Designing a minibinder against a bacterial DUF1273 protein

A methionine juts from a helix in the middle of this binding site, its greasy side chain surrounded by glutamines, a leucine, a glutamate and a histidine. The target is a bacterial DUF1273 domain-containing protein, and the binder is an 87-residue minibinder.

Target sequence: MTRLAVTGHRGLPQQTTMLVEHALRSELEKYGESLIGLSCIADGADALFARAVLDQGGSLIVVVPAANYREKLPEEHHADYDELFSRASEIIRLDFPDSTAESHMTASVKMIELADRLVAVWDGKPARGYGGTADVVAAARERDLPVTVIWPDGAERD

Starting binder: QRKERKLLYIAPAKDKNLPPGAVDLYLMIPRKTYNPARFFVLVEKDGKIVVEEYPARVDGDTVTVKFDDGTTRTLPIPPSVVKRMRQ

Structure prediction before any mutation:
Amino acid sequence: MTRLAVTGHRGLPQQTTMLVEHALRSELEKYGESLIGLSCIADGADALFARAVLDQGGSLIVVVPAANYREKLPEEHHADYDELFSRASEIIRLDFPDSTAESHMTASVKMIELADRLVAVWDGKPARGYGGTADVVAAARERDLPVTVIWPDGAERD
Amino acid sequence: QRKERKLLYIAPAKDKNLPPGAVDLYLMIPRKTYNPARFFVLVEKDGKIVVEEYPARVDGDTVTVKFDDGTTRTLPIPPSVVKRMRQ
Repeated sequence: MTRLAVTGHRGLPQQTTMLVEHALRSELEKYGESLIGLSCIADGADALFARAVLDQGGSLIVVVPAANYREKLPEEHHADYDELFSRASEIIRLDFPDSTAESHMTASVKMIELADRLVAVWDGKPARGYGGTADVVAAARERDLPVTVIWPDGAERD
Repeated sequence: QRKERKLLYIAPAKDKNLPPGAVDLYLMIPRKTYNPARFFVLVEKDGKIVVEEYPARVDGDTVTVKFDDGTTRTLPIPPSVVKRMRQ
């Protein structure tokens, strides 16, 4: 079984969402049904990845970075979060009270430590704040974890 | 505003009565109602993915799409997607 962690941009524009999801599903096909995905199920890349893993018959491990993580996600994302969460095979809860850049980065490092590869939905640019996609990619590379970058032609971050 | 609509992946495009090169299908609906809907077809052209958008109407577990040539197609909406429409 292959374990893939995800990192990537949140709040993607509509067209980028469709392009990225197509590219993600195409990439994940090579792993088959033996795939185990790790995700925090944030809006954007995390959720697209989680759904693609489950849709092809893989297993999902959900990481919850903090006690109030779900509360701090956009309200319109809660239904998708709850559905994907309910389909998880394993839940890993970190011991942080608050959803912060620190708890998010700690969750990302936890996923990297458990994974065979990182899939990064990433425009290749520096992080706009601590724990952004570029920081997680750097953490993976420092640990010699293979990184697959997904950013298809036509994708725009905002 | 994006908060007022949801975008739903329906299925891989499987041929019949869809634009040549179609690979993926999406439905966009208002969050509080199902209509007016928009239907998106991802099409592979010259090694790139192009997104094509069409007007659509949801009726129960089907969607009727109006293409540029004036023809319409009625497609089933998978049960798992219907569930997400109701959320």

That methionine is target M18, and at the start the binder's strands meet it with L7, Y26, F40, L42 and V51. Binder V23, D24, L42 and I49 gather around target H22, while binder R84 reaches from a helix to target D80 and E83.

Nothing here rests on a measured affinity: the structures and outcomes are all predictions. In each round, a script edits the parent sequence, meaning the best binder so far, and the variant is compared with that parent.

Round 1. Binder R2 rests against target Q14, and binder R31 against target E76. What happens with R2M and R31E together?

Prediction: The pair is expected to hurt binding badly. Neither new residue keeps a steady contact with the target. The lost loop contacts may be responsible, and a glutamate may be unwelcome near the acidic target E76.

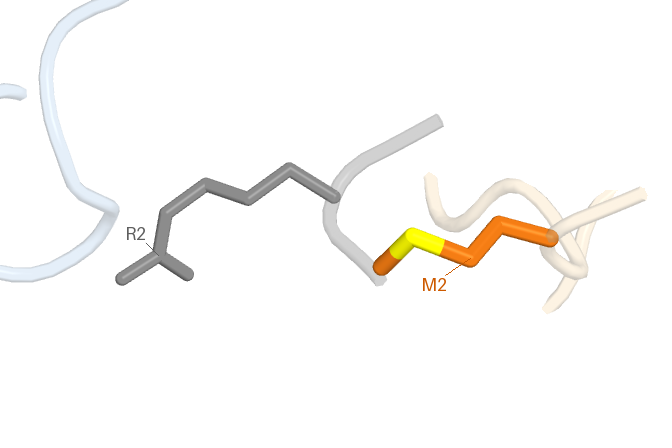
R2M, with the old binder laid onto the new pose, the old side chain gray and the new orange; target residues, blue in these close-ups, are too distant to be drawn here. The close-ups each come from a single predicted structure, whose polar contacts are dashed; the text counts only contacts that most of the models share.

Round 2. What do R31W and V51G do, given that R31 touches target E76 and V51 sits against target Q15, M18 and L19?

Prediction: The variant comes out far behind, and cannot be placed reliably on the target. Glycine removes a nonpolar side chain and tends to loosen strands, a plausible cause, although the tryptophan may contribute.

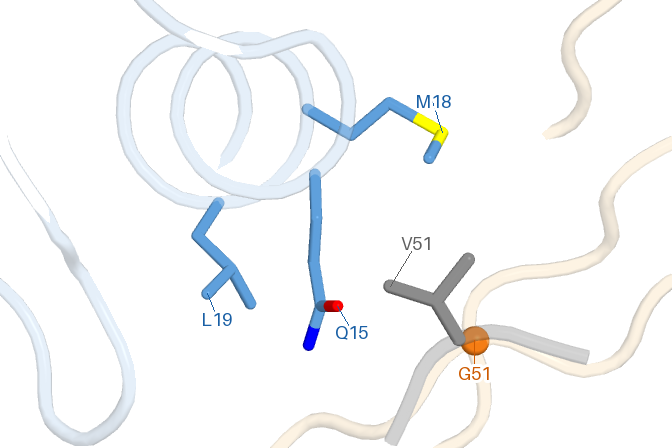
V51G with target Q15, M18 and L19.

Round 3. Binder L7 lies against target T17 and M18, while binder R84 forms salt bridges with target D80 and E83 and leans on target R51. How do L7M and R84K fare?

Prediction: Predicted binding is reduced. M7 keeps the leucine's partners, but K84 loses the salt bridges and stays near the positive target R51, probably a poor exchange. Binder Y9 also parts from target R25, and binder V51 from target M18.

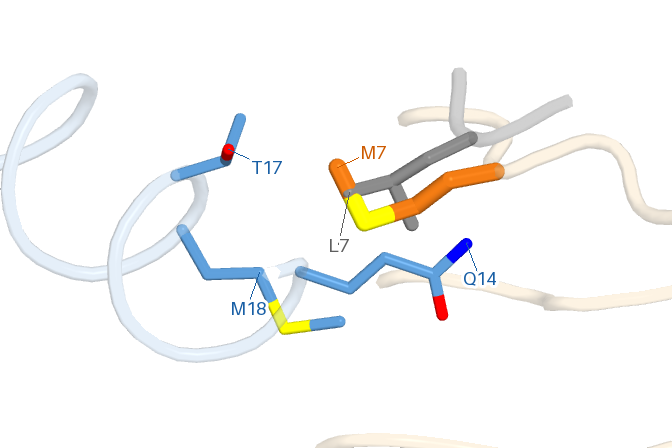
L7M with target Q14, T17 and M18.

Round 4. Binder Y26 covers target M18 and hydrogen-bonds to target E21. What follows from Y26T?

Prediction: This single edit is predicted to impair binding severely. No dependable bound arrangement emerges. Threonine retains a hydroxyl, but is probably too short to replace the ring against the methionine.

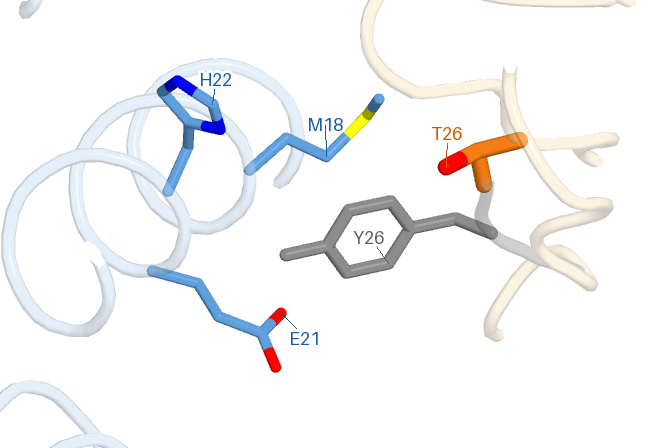
Y26T with target M18, E21 and H22.

Round 5. How does D24H fare, where the binder's aspartate hydrogen-bonds to target H22?

Prediction: It is far inferior by the score, and the binder's placement becomes uncertain. A small carboxylate is a natural partner for a histidine NH, and a bulkier ring may be unable to reproduce that pairing.

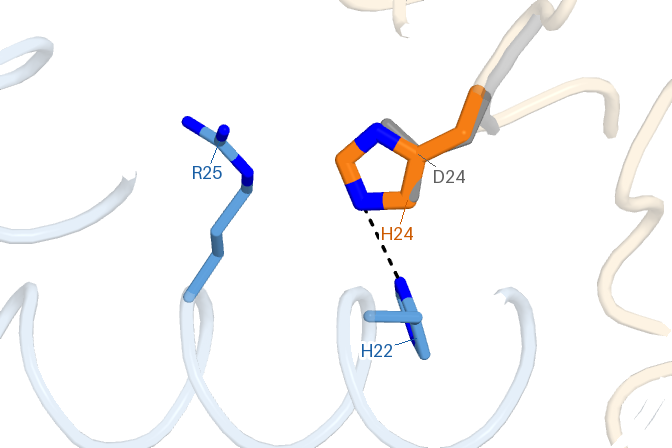
D24H with target H22 and R25.

Round 6. Binder L7 contacts target T17 and M18, and binder V23 contacts target H22. What comes of L7V with V23L?

Prediction: The pair comes out behind. V7 now touches target Q14 and M18, L23 stays on target H22, and binder Y26 gains a hydrogen bond to the target M18 backbone. However, binder K3 leaves target E76 and binder V51 leaves target M18, suggesting that modest size changes can disturb the fit elsewhere.

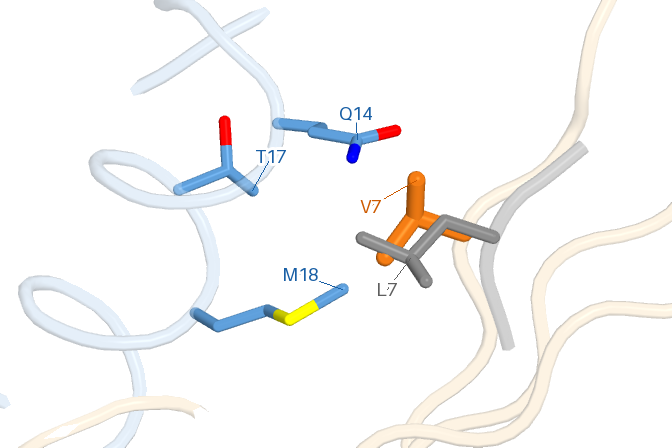
L7V with target Q14, T17 and M18.

Round 7. What if Y26R replaces the tyrosine that meets target M18 and E21?

Prediction: The edit is expected to hurt binding. R26 still lies against target M18 and makes a salt bridge with target E21. Matching the charge apparently does not make up for trading a rigid ring for a flexible chain.

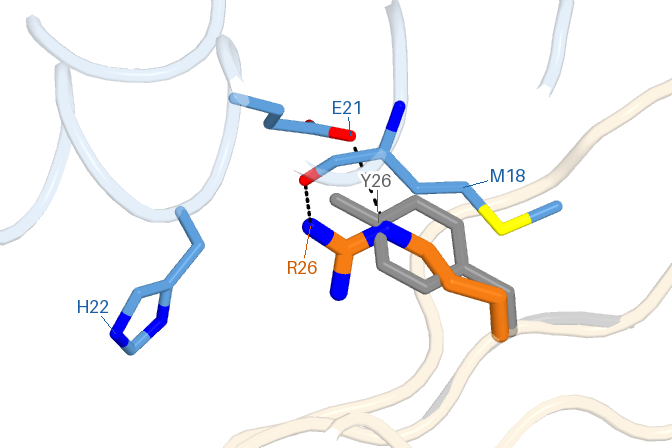
Y26R with target M18, E21 and H22.

Round 8. Binder L7 meets target T17 and M18, and binder L42 nestles against target M18 and H22. What is the effect of L7P and L42Y?

Prediction: Predicted binding is sharply reduced, with no trustworthy model of the complex. Proline interrupts a strand's backbone hydrogen bonding, and tyrosine could crowd the center of the interface. Either might be to blame.

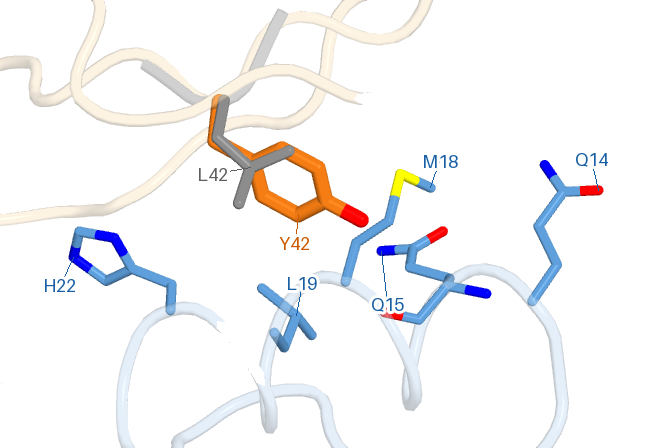
L42Y, with the variant laid onto the earlier design's pose, beside target Q14, Q15, M18, L19 and H22.

Round 9. What does L42M alone do to that leucine's place on target M18 and H22?

Prediction: The variant is inferior by the score, so the starting binder remains the parent sequence. M42 keeps those partners and adds target L19, but binder V51 loses its own contact with that leucine. The more flexible chain may simply take over a neighbor's packing.

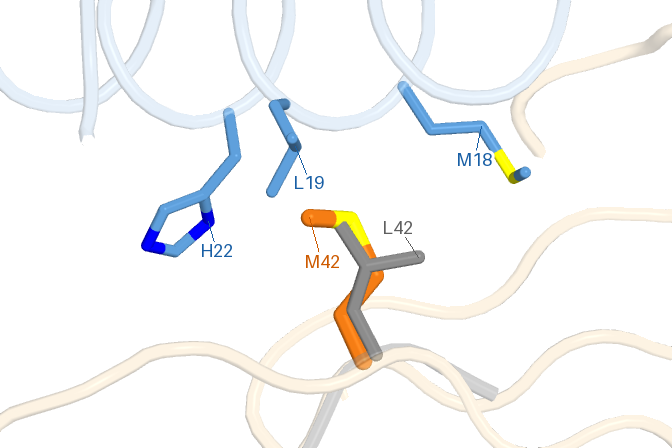
L42M with target M18, L19 and H22.

Round 10. Binder R2 touches target Q14, and binder F40 touches target Q14 and M18. How do R2Y and F40Y fare?

Prediction: Together they are predicted to improve binding, and both enter the parent sequence. Y2 settles against target P13 and Q14, hydrogen-bonding to target T17 and the backbone of target L12 and Q14. Y40 preserves the ring's packing and adds a hydrogen bond to target Q14, while binder K3 slips away from target E76. The new polar contacts probably secure the start of the target helix, though neither edit can be credited alone.

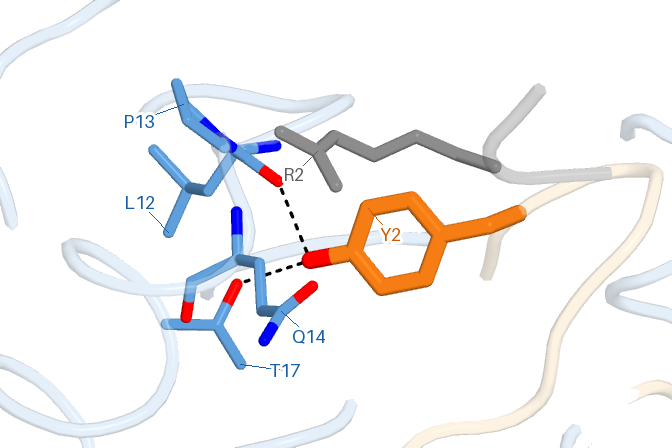
R2Y with target L12, P13, Q14 and T17.

Round 11. With binder D24 hydrogen-bonded to target H22 and binder M28 resting on target Q14, what do D24E and M28R bring?

Prediction: They come out far behind. E24 both touches and hydrogen-bonds to target H22, and R28 does the same with target Q14. Yet binder Y2 loses its bonds to the backbone of target L12 and Q14, so the longer side chains may gain local contacts at the expense of more valuable ones.

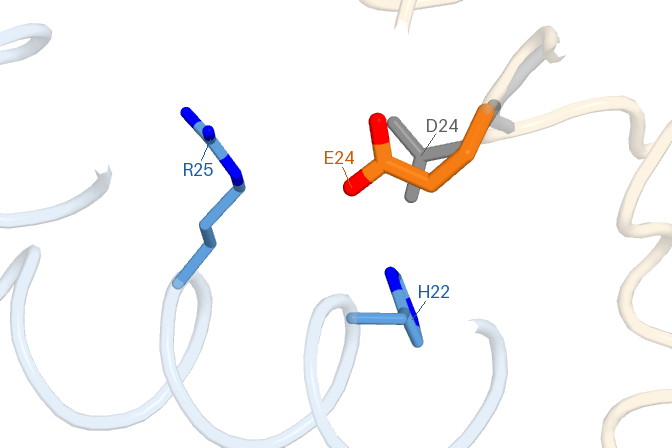
D24E with target H22 and R25.

Round 12. Binder Y26 lies on target M18 and hydrogen-bonds to target E21. What happens with Y26H?

Prediction: The variant is superior by the score, and H26 is carried forward. It stays on target M18, without the bond to target E21 in this model, and binder D24 now packs against target H22. A smaller aromatic ring may let the strand sit more snugly on the helix.

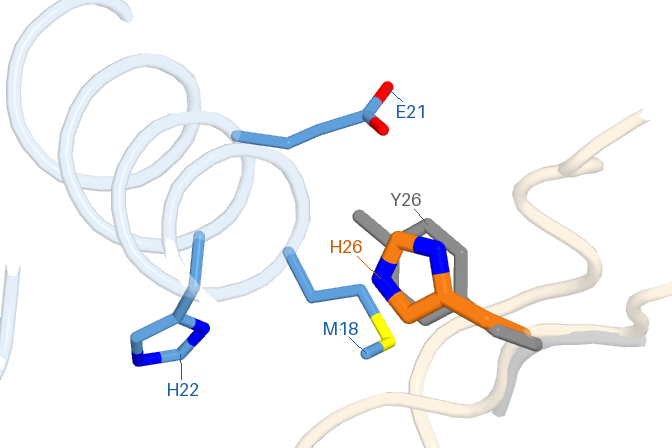
Y26H with target M18, E21 and H22.

Round 13. What is the effect of H26N, which replaces the ring now resting on target M18?

Prediction: It is expected to hurt binding greatly, and the binder finds no convincing position. Asparagine can mimic some of histidine's hydrogen bonding but is not aromatic. Taken with the threonine and arginine results, this suggests that position 26 benefits chiefly from a flat ring.

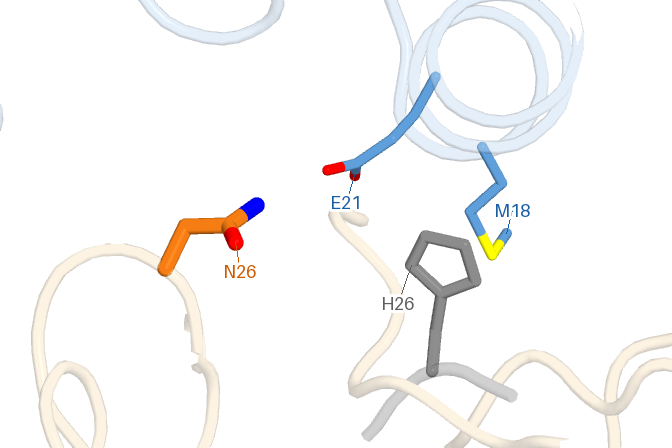
H26N, with the variant laid onto the earlier design's pose, beside target M18 and E21.

Round 14. Binder Y2 lies on target Q14 and bonds to the backbone of target L12 and Q14, while binder K3 only grazes target E76. What do Y2E and K3Y do?

Prediction: Predicted binding is reduced. Neither E2 nor Y3 holds a lasting contact with the target. Losing Y2 is the likely cost, and a tyrosine one position along does not stand in for it.

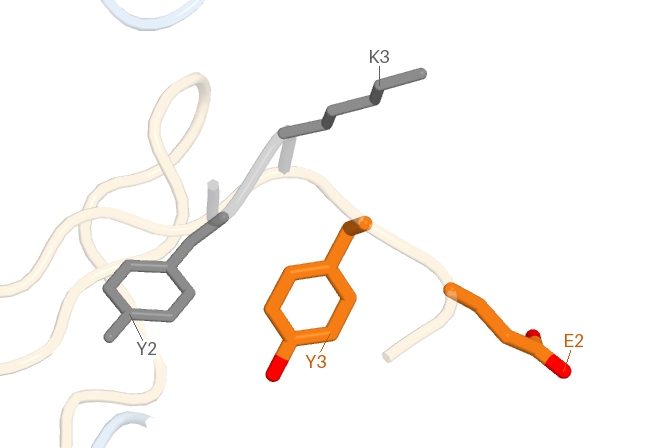
Y2E and K3Y, with the old binder laid onto the new pose and no target residue near enough to draw.

Round 15. Neither R73, on a binder strand, nor S80, on the binder helix, steadily touches the target. What comes of R73Q and S80K?

Prediction: The pair comes out ahead, and both edits join the parent sequence. Binder K80 forms a salt bridge with target D55, while Q73 still has no steady partner. Lysine's reach and charge offer the likeliest explanation, though the edits are not tested separately.

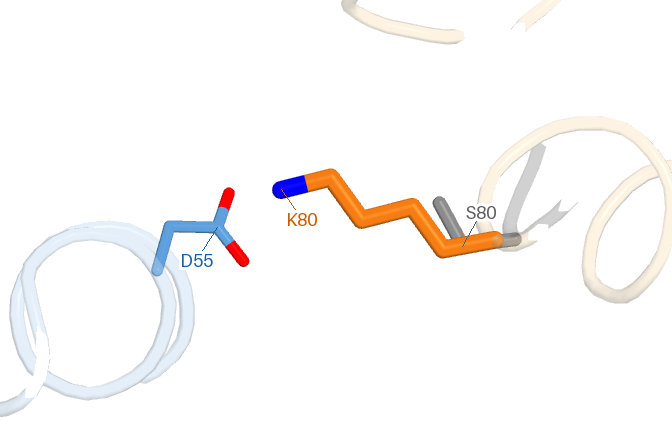
S80K with target D55.

Round 16. Binder K3 brushes target E76, and binder R84 leans on target R51 while pairing with target D80. How do K3A and R84Y fare?

Prediction: They are predicted to impair binding severely. A3 makes no steady contact. Y84 hydrogen-bonds to target R51 and R87 and lies against target R51 and E83, but the salt bridge is gone. Binder Y2 also loses its hold on target L12 and Q14, and either loss may matter.

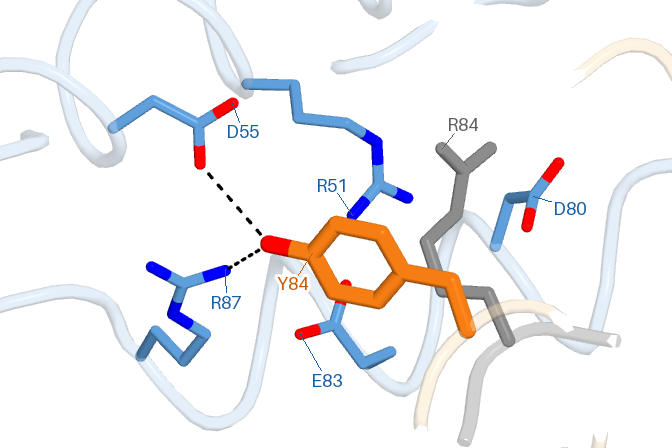
R84Y with target R51, D55, D80, E83 and R87.

Round 17. What does V51P do, where the binder's valine meets target Q15, M18 and L19?

Prediction: It is far inferior by the score, leaving the bound arrangement unresolved. Valine suits a strand, whereas proline lacks a backbone NH and probably distorts this part of the sheet.

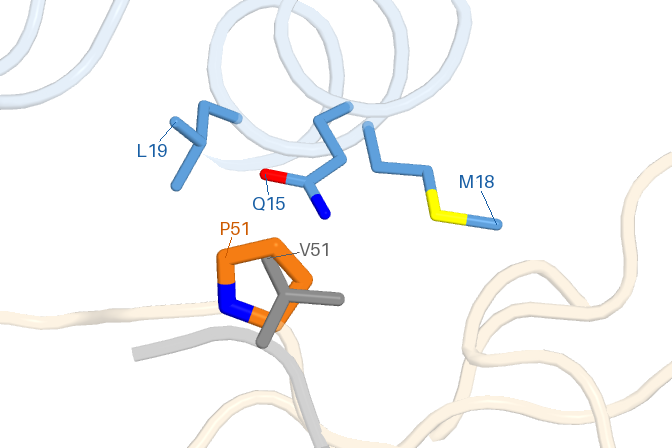
V51P with target Q15, M18 and L19.

Round 18. Binder M28 touches target Q14, and binder V51 touches target Q15, M18 and L19. What happens when M28S accompanies V51P?

Prediction: Predicted binding is greatly reduced, and the parent sequence stands. The binder shifts, S28 has no steady contact, and P51 only skims target Q15 and M18. Binder Y2 comes away from target L12 and Q14. Proline alone does similar harm, so the serine's share is unclear.

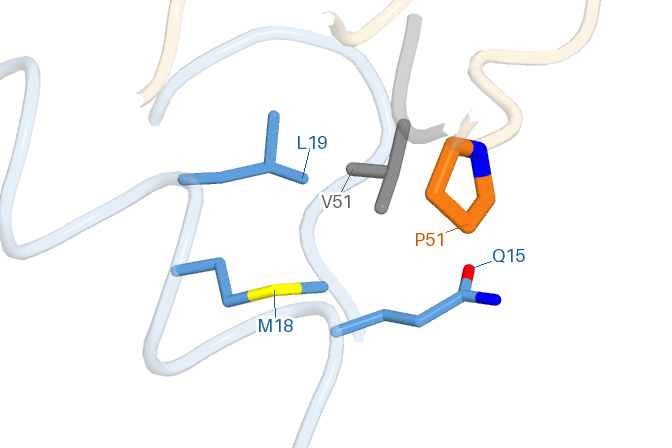
V51P in this paired variant, with target Q15, M18 and L19.

The best design overall comes from round 15 and carries R2Y, Y26H, F40Y, R73Q and S80K. It is far ahead of the starting binder in the prediction, with a confidently modelled interface.

Final binder: QYKERKLLYIAPAKDKNLPPGAVDLHLMIPRKTYNPARFYVLVEKDGKIVVEEYPARVDGDTVTVKFDDGTTQTLPIPPKVVKRMRQ

In this complex, binder H26 does hydrogen-bond to target E21, binder Y9 rests on target E21 and R25, and binder K48 forms a salt bridge with target D153.

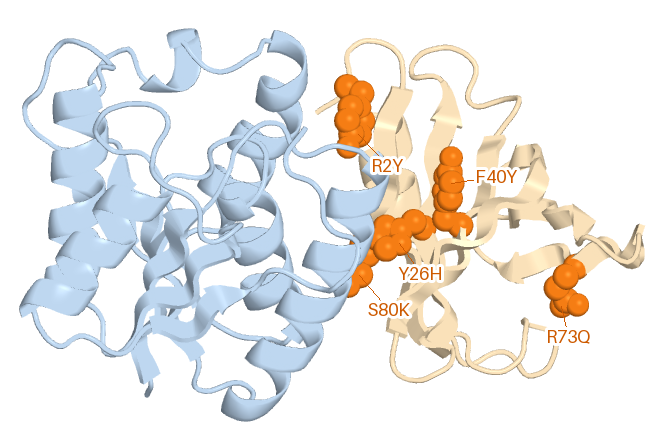
The whole final complex, with the target pale blue, the binder pale orange and the side chains that differ from the start as orange spheres.

What does this target want from a binder? The predictions favor an intact sheet that surrounds target M18 and L19 with nonpolar side chains, here binder L7, L42, I49 and V51. At binder position 26 they favor an aromatic ring, histidine ahead of tyrosine, with arginine behind and threonine and asparagine faring very poorly. Beside target H22, the short aspartate at binder position 24 remains the best option tried.

Around that center, the predictions favor tyrosines at binder positions 2 and 40, introduced together, which combine packing with hydrogen bonds around target Q14, where binder M28 also rests. They also favor positive side chains on the binder helix, with K80 facing target D55 and R84 facing target D80, though that evidence comes from paired edits.

They argue against proline or glycine in the contacting strands, against resizing the central nonpolar residues, and against edits that gain a local contact while pulling binder Y2 off the target backbone.